The target is a four-helix bundle protein from a Deltaproteobacteria bacterium. The site was a helical surface mixing hydrophobic and charged side chains, drawn from near both ends of the chain, and the binder was a 120-residue nanobody.

Target sequence: MIKGFIAYDLALELHHKAEALELKHHVKDQLTRATLSVALNLAEGSGKPSHPEKRRFYAIAFGSIREVQAIFQLMRIQDKKLIDKADHVAACLYRLVYKPAA

Starting nanobody: QVQLVETGGGLVQAGGSLRLSCAASGNISNILAMGWFRQAPGKQRELVAAITRLRITKYADSVKGRFTISRDNTKGSVYLQMNSLKPEDTAVYYCAAQTESDYDDEFVYWGRGTQVTVSS

Structure prediction before any mutation:
Amino acid sequence: MIKGFIAYDLALELHHKAEALELKHHVKDQLTRATLSVALNLAEGSGKPSHPEKRRFYAIAFGSIREVQAIFQLMRIQDKKLIDKADHVAACLYRLVYKPAA
Amino acid sequence: QVQLVETGGGLVQAGGSLRLSCAASGNISNILAMGWFRQAPGKQRELVAAITRLRITKYADSVKGRFTISRDNTKGSVYLQMNSLKPEDTAVYYCAAQTESDYDDEFVYWGRGTQVTVSS
């Protein structure tokens, strides 16, 4: 099994959905910077040769997904599918950061 | 629930080609990734190729350049084009799927498998 195989797909889908939200300009900018950070750090981590190197980037991505989730709470986002997608990305990132590779 | 049915297996001479198909039914809109695994007698099941909804692919090193995975998201189908087949490709090939409800990063749904036999 390849850990995180779908994580990048989910992060990219999350980013595109974030770009489509109707939010005040400054909130949308901060949200989309965070969703972009999730995707880009997943991609960079996937390209590293060792688990410790990968983990550094996955940890940055994990911090960014927590920021996304916080913004959703602050803005009282009601879209269950969007919230669940962020939760799924967070679960993938948690495993990439805190669980040994299988 | 998702059900997977493989077709296209069979007997082929070394150097030949086969195309495997896997049809998904049920809740196919939730499928995030589909893939092909194989298991030869006495060996562990191994990933052959996988593809995400956005068509990001992964291949086993042993099949790179010879096998191509593709996907029809509308039909929920995945295909494996196998070229330049070798006797060591002989195995039961299983279709597998990973869905949005499977947060554990695992392929949870599996087909019954189709036998591929490559004679020398």
């Amino acid at each position: 099994m390849i850990k995180g195989f779908i994580a990048y797909d989910l992060a990219l889908e999350l980013h595109h959905k974030a770009e489509a939200l109707e939010l005040k300009h400054h909130v949308k900018d901060q949200l989309t910077r965070a969703t972009l950070s999730v995707a880009l750090n997943l991609a960079e981590g996937s390209g590293k040769p060792s688990h410790p190197e990968k983990r550094r980037f996955y940890a940055i991505a994990f911090g960014s997904i927590r920021e996304v989730q916080a913004i959703f709470q602050l803005m009282r986002i009601q879209d269950k599918k969007l919230i669940d997608k962020a939760d799924h990305v967070a679960a993938c990132l948690y495993r990439l950061v805190y669980k040994p590779a299988a | 629930q998702v059900q997977l049915v493989e077709t296209g297996g069979g007997l082929v001479q070394a150097g030949g080609s086969l195309r495997l198909s896997c049809a998904a039914s049920g809740n196919i809109s939730n499928i995030l990734a589909m893939g092909w695994f194989r298991q030869a007698p006495g060996k562990q099941r191994e990933l052959v190729a996988a593809i995400t909804r956005l068509r990001i692919t992964k291949y086993a090193d042993s099949v790179k350049g010879r096998f191509t995975i593709s996907r029809d998201n509308t039909k929920g189908s995945v295909y494996l084009q196998m070229n330049s087949l070798k006797p060591e490709d002989t195995a039961v090939y299983y279709c597998a799927a990973q869905t949005e409800s499977d947060y554990d990063d695992e392929f949870v749904y599996w087909g019954r498998g189709t036998q591929v036999t490559v004679s020398s």

Numbering is sequential along each chain and follows no antibody scheme. All structures and outcomes here came from computation, not from experiment. Each round edited the template, meaning the best nanobody so far, and was compared with it.

Round 1 put asparagine in place of Tyr103 in CDR3, and the variant ranked worse. The tyrosine had rested against the target's Asp87, His88 and Ala91 and hydrogen-bonded to the backbone of Asp84. The variant could not be placed reliably, perhaps because asparagine is too short to cover that stretch.

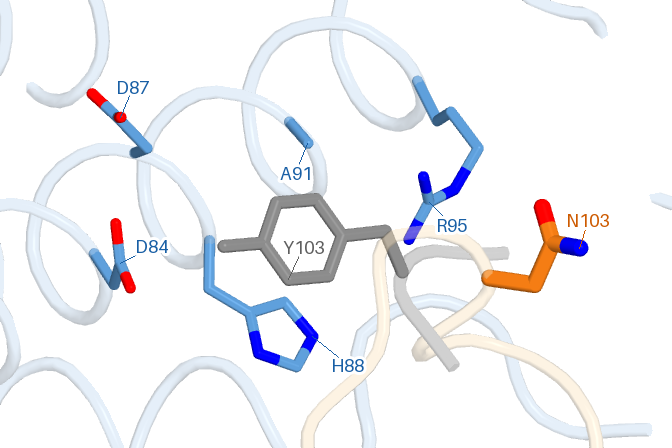
Asparagine (orange) in place of Tyr103 (gray), laid onto the template's pose, with target Asp84, Asp87, His88, Ala91 and Arg95 in blue. Throughout, dashed lines are the polar contacts of just the one model drawn; the text counts only contacts that most of the models share.

Round 2 combined leucine in place of Ile56 in CDR2 with threonine in place of Gln98 in CDR3. The pair came out ahead in the prediction and became the template. Isoleucine had lain against the target's Tyr8, whereas leucine also reached Phe5 and Asp9. Thr98 only grazed target Ile6, where glutamine had packed. Leucine's wider coverage is a plausible cause, though neither edit was tried alone.

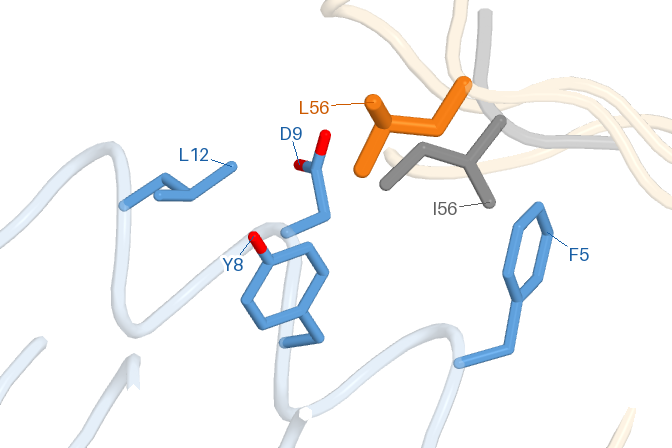
Leucine in place of Ile56, with target Phe5, Tyr8, Asp9 and Leu12.

Round 3 brought glycine in place of Ala50, aspartate in place of Thr52, arginine in place of Lys58 and isoleucine in place of Tyr103. Predicted binding was far weaker, and no dependable complex emerged. Thr52 had hydrogen-bonded to the target's Asp9, which an aspartate would tend to repel, but the other edits could also have been responsible.

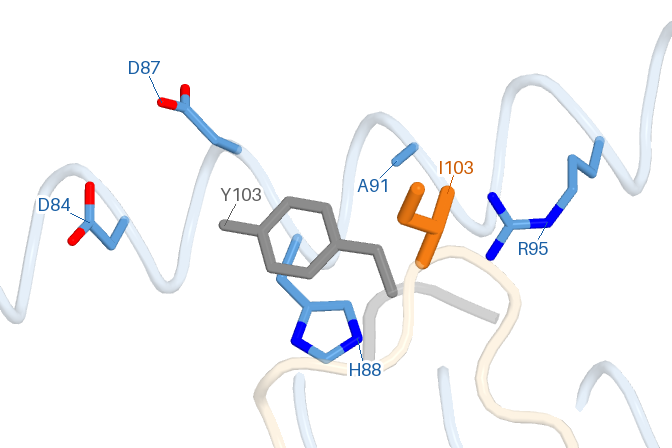
Isoleucine in place of Tyr103, laid onto the template's pose, with target Asp87, His88, Ala91 and Arg95.

Glycine in place of Leu56, in round 4, was predicted to be damaging. Leucine had covered the target's Phe5, Tyr8 and Asp9, while glycine merely brushed Phe5. This suggested that the aromatic patch needs a hydrophobic side chain over it.

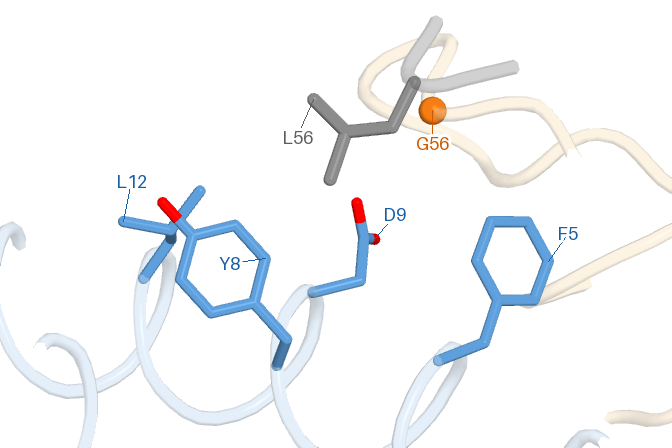
Glycine in place of Leu56, with target Phe5, Tyr8, Asp9 and Leu12.

Round 5 tried aspartate in place of Glu100 in CDR3, which ranked better and was carried forward. Both residues made a backbone hydrogen bond to the target's His88, and both sat near the like charge of Glu13. The contacts did not explain the gain.

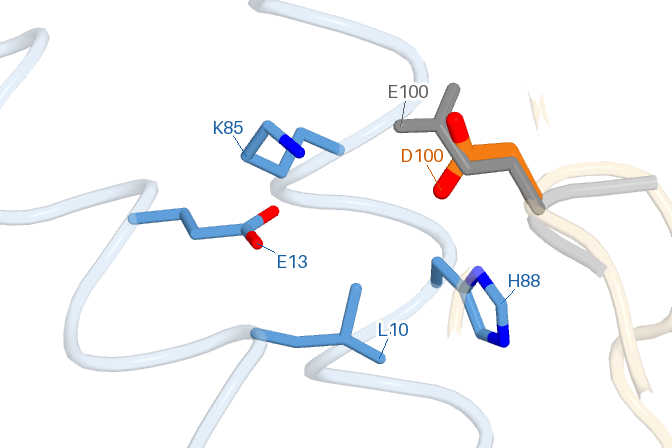
Aspartate in place of Glu100, with target Leu10, Glu13, Lys85 and His88.

In round 6, leucine in place of Asp105 in CDR3 was predicted to be tolerated, ranking about level, so the template stayed. Aspartate had leaned on the target's Lys3 and Arg95. Leucine kept Lys3 and traded Arg95 for the less polar Ile6, Ala7 and Cys92. Meanwhile the binder's Tyr103 lost its hold on target Asp84 and Asp87, which may have offset the new packing.

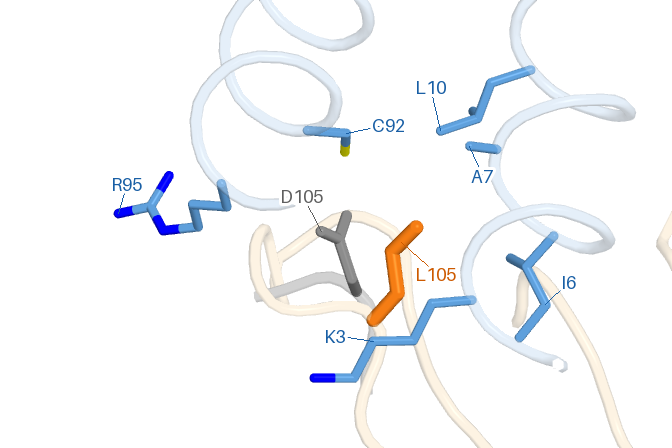
Leucine in place of Asp105, with target Lys3, Ile6, Ala7, Cys92 and Arg95.

Round 7 introduced aspartate in place of Ile51, serine in place of Arg53, arginine in place of Lys58 and valine in place of Thr98. The variant fell far behind in the prediction, with its placement uncertain. Serine could not keep Arg53's salt bridge to the target's Glu13, and position 51 usually points into a nanobody's core, where a charge is costly. Either might have contributed.

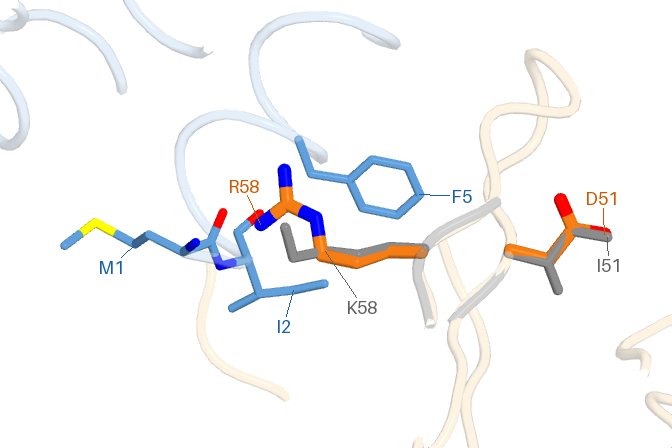
Arginine in place of Lys58 and aspartate in place of Ile51, laid onto the template's pose, with target Met1, Ile2 and Phe5.

With threonine in place of Leu32 in CDR1 and lysine in place of Thr52, round 8 ranked far worse. No convincing arrangement was found. Leu32 had met the target's Ile6 and Leu10, and Thr52 had fitted against Phe5 and Asp9. Lysine complements Asp9 in charge but may have been too long, while threonine at 32 offered less hydrophobic surface.

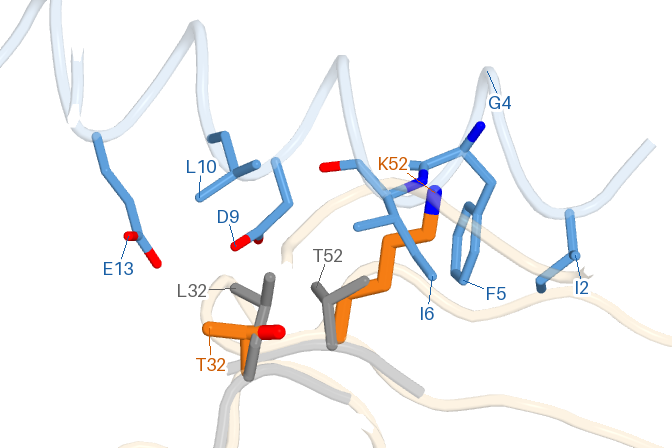
Threonine in place of Leu32 and lysine in place of Thr52, laid onto the template's pose, with target Phe5, Ile6, Asp9 and Leu10.

Round 9 placed valine in place of Leu54 in CDR2, and predicted binding was much weaker. Leucine had spanned the target's Asp9, Leu12 and Glu13, with its backbone hydrogen-bonded to Asp9. The variant had no trustworthy pose. Valine is shorter and branches nearer the backbone, so it may have lost reach or disturbed the loop.

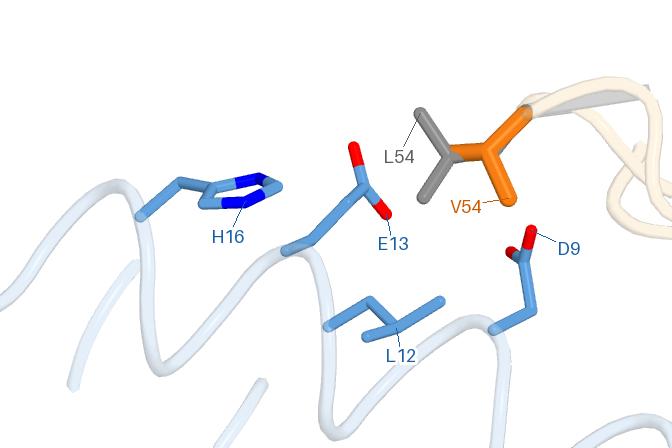
Valine in place of Leu54, with target Asp9, Leu12, Glu13 and His16.

Round 10 paired isoleucine in place of Ala50 with histidine in place of Tyr103, a combination predicted to be very damaging. Ile50 pressed against the target's Ile2 and Phe5, which alanine had only skimmed. His103 kept target His88 but lost Asp87 and the hydrogen bond to Asp84. Crowding at 50 and thinner coverage at 103 were both possible causes.

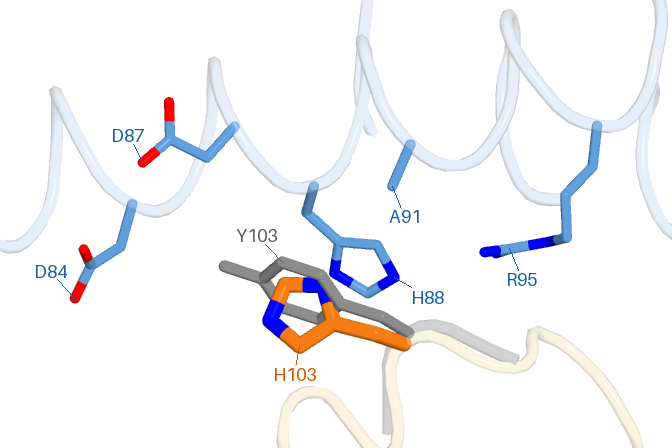
Histidine in place of Tyr103, with target Asp84, Asp87, His88, Ala91 and Arg95.

Round 11 used aspartate in place of Asn30, leucine in place of Arg55, aspartate in place of Thr99 and leucine in place of Asp105. The set was predicted to be advantageous and became the template. Leu105 again met the target's Lys3, Ile6, Ala7 and Cys92, while the other new residues made no lasting target contact. Because Leu105 alone had been neutral, the gain seemed to need at least one of them, perhaps acting through loop shape or overall charge.

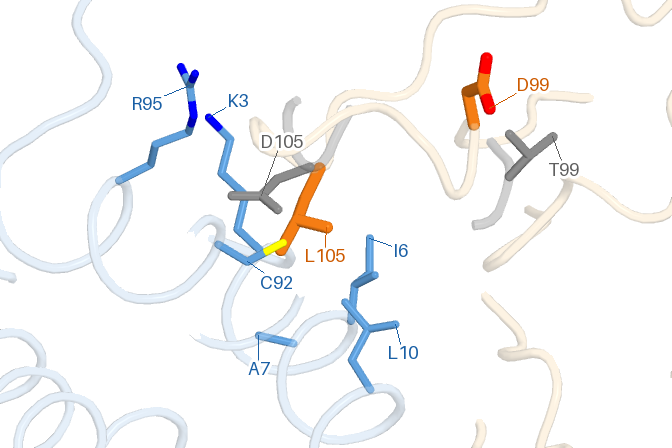
Leucine in place of Asp105 and aspartate in place of Thr99, with target Lys3, Ile6, Ala7 and Cys92.

Lysine in place of Tyr103, in round 12, left the ranking about unchanged and was not kept. In this template the tyrosine lay along the target's His88, Ala91, Cys92 and Arg95, and lysine retained all but Cys92. Its long aliphatic stem could presumably supply the reach that asparagine had lacked in the starting design.

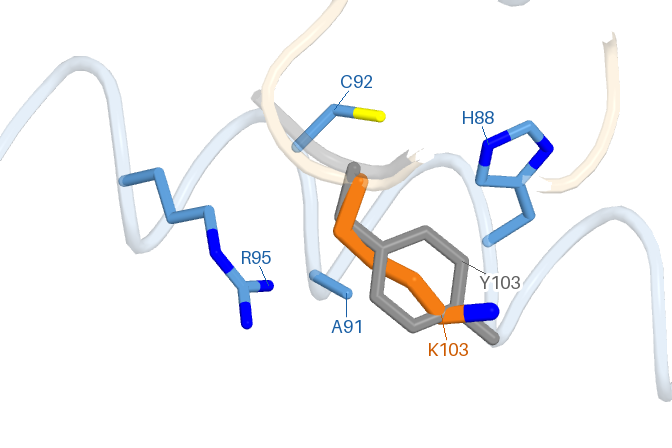
Lysine in place of Tyr103, with target His88, Ala91, Cys92 and Arg95.

Round 13 tested isoleucine in place of Lys58 with glutamate in place of Asp104, and the variant ranked far worse. Its position on the target was unresolved. Lys58 had lain against the target's Ile2 and Phe5, while Asp104 had made a salt bridge with Arg95 and a backbone hydrogen bond to Lys3. The charge at 104 was conserved, so either its added length or the change at 58 was the likely problem.

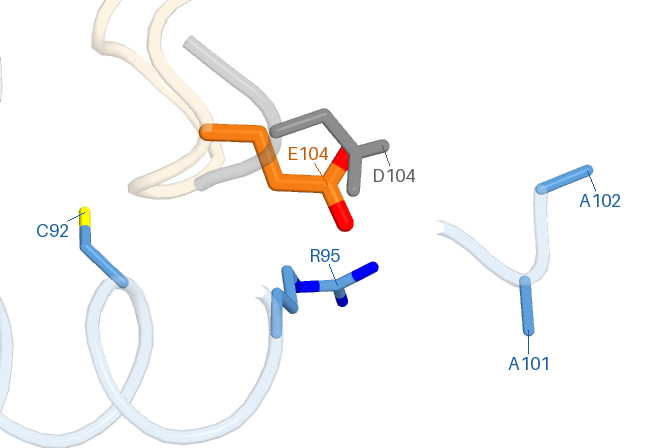
Glutamate in place of Asp104, laid onto the template's pose, with target Cys92 and Arg95.

For round 14, histidine in place of Thr52 was predicted to be severely damaging. Threonine's snug contact with the target's Phe5 and hydrogen bond to Asp9 gave way to a complex that could not be modelled reliably. Together with the aspartate and lysine variants, this suggested a tight space suited to a small, neutral hydrogen-bonding residue.

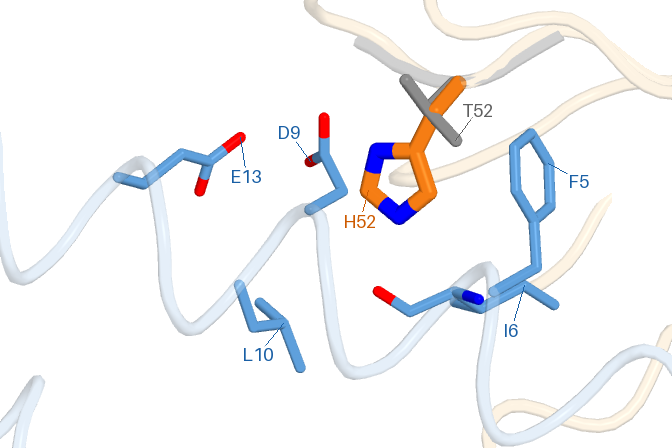
Histidine in place of Thr52, laid onto the template's pose, with target Phe5, Ile6, Asp9 and Leu10.

Round 15 had valine in place of Ala50, phenylalanine in place of Leu54, valine in place of Thr57 and tyrosine in place of Lys58. It came out far behind in the prediction. Phe54 kept leucine's contacts and added the target's His16, Val50 met Ile2, and positions 57 and 58 touched the same partners as before. The binder's Leu56 lost target Asp9, but new salt bridges appeared elsewhere, so the contacts hardly accounted for the drop.

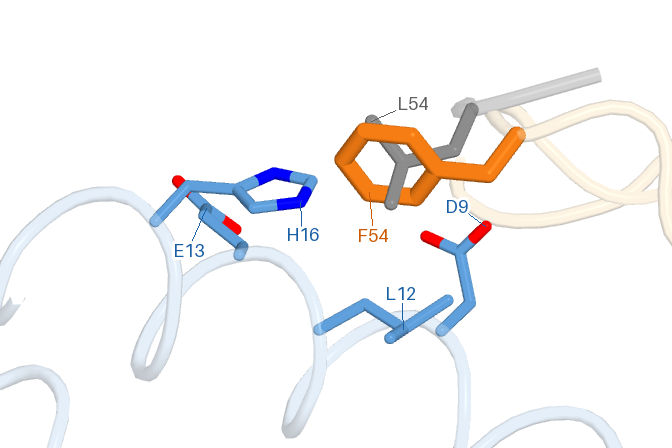
Phenylalanine in place of Leu54, with target Asp9, Leu12, Glu13 and His16.

In round 16, phenylalanine in place of Arg53 made predicted binding far weaker. Arginine had formed a salt bridge with the target's Glu13, despite the like charge of Lys85 nearby, whereas the ring only glanced off Asp9. This acidic patch apparently favored a long, positive side chain.

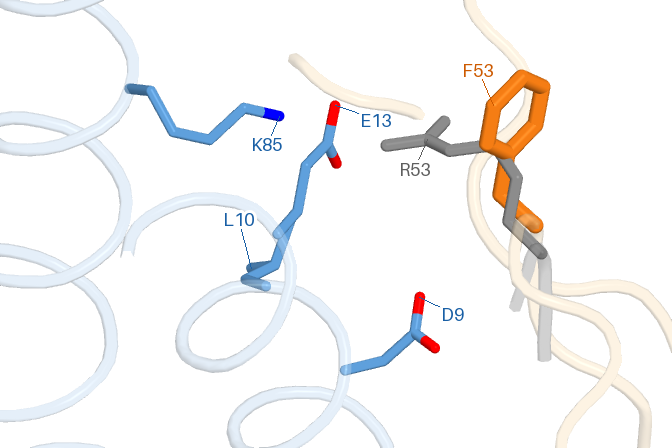
Phenylalanine in place of Arg53, with target Asp9, Leu10, Glu13 and Lys85.

Round 17 combined serine in place of Arg53, isoleucine in place of Leu56, leucine in place of Asp100 and aspartate in place of Leu105. It ranked much worse and yielded no credible pose. The edits removed the charge that had paired with the target's Glu13 and replaced the leucines covering Phe5 and Ile6, but their individual effects could not be separated.

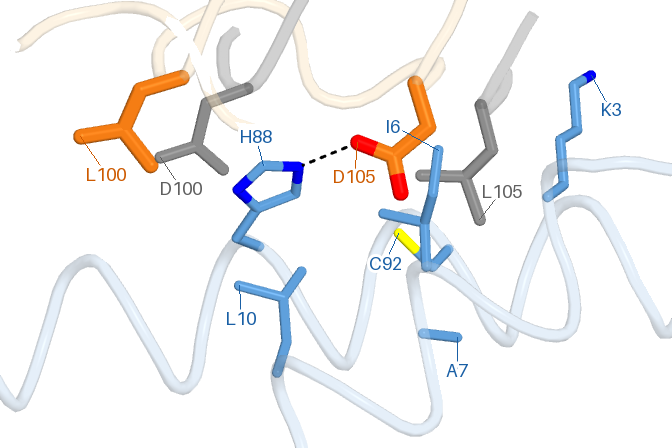
Aspartate in place of Leu105 and leucine in place of Asp100, with target Lys3, Ile6, Ala7, His88 and Cys92.

The best design overall was the template from round 11, which ranked far better than the start and had a confidently predicted interface. It carried Asp30, Leu55, Leu56, Thr98, Asp99, Asp100 and Leu105.

Final nanobody: QVQLVETGGGLVQAGGSLRLSCAASGNISDILAMGWFRQAPGKQRELVAAITRLLLTKYADSVKGRFTISRDNTKGSVYLQMNSLKPEDTAVYYCAATDDSDYDLEFVYWGRGTQVTVSS

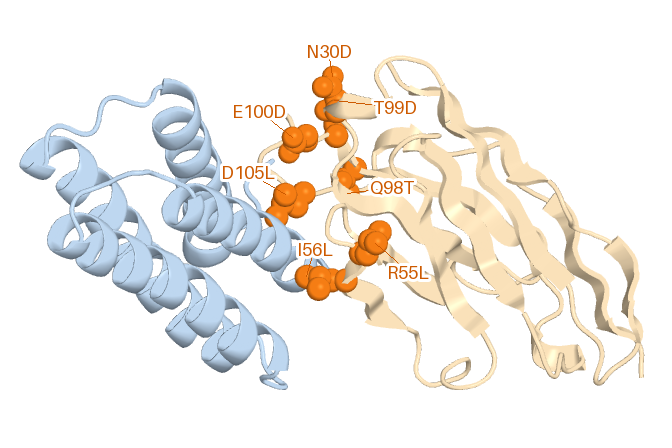
The final complex, with the target pale blue, the binder pale orange and the side chains that differ from the start as orange spheres.

For this target, the predictions favored a closely fitted CDR2 along the first helix. That meant a small hydrogen-bonding threonine at 52 facing target Asp9, arginine at 53 for Glu13, leucine at 54 against Leu12, and a hydrophobic residue such as leucine at 56 over Phe5 and Tyr8.

In CDR3 they favored aspartate over glutamate at 100 and a long side chain, tyrosine or lysine, at 103 along target His88 and Ala91. The binder's Asp104 and Glu106 paired with target Arg95 and Lys3, while its Leu32, Leu105 and Phe107 gathered around Ile6, although none of these was shown to be beneficial on its own.

The predictions argued against bulk at 52, losing the positive charge at 53, and shortening the side chains at 54, 56 or 103. Changes at 50 and 58 also warrant caution, though they appeared only in combinations. Extra contacts alone did not reliably mean stronger predicted binding.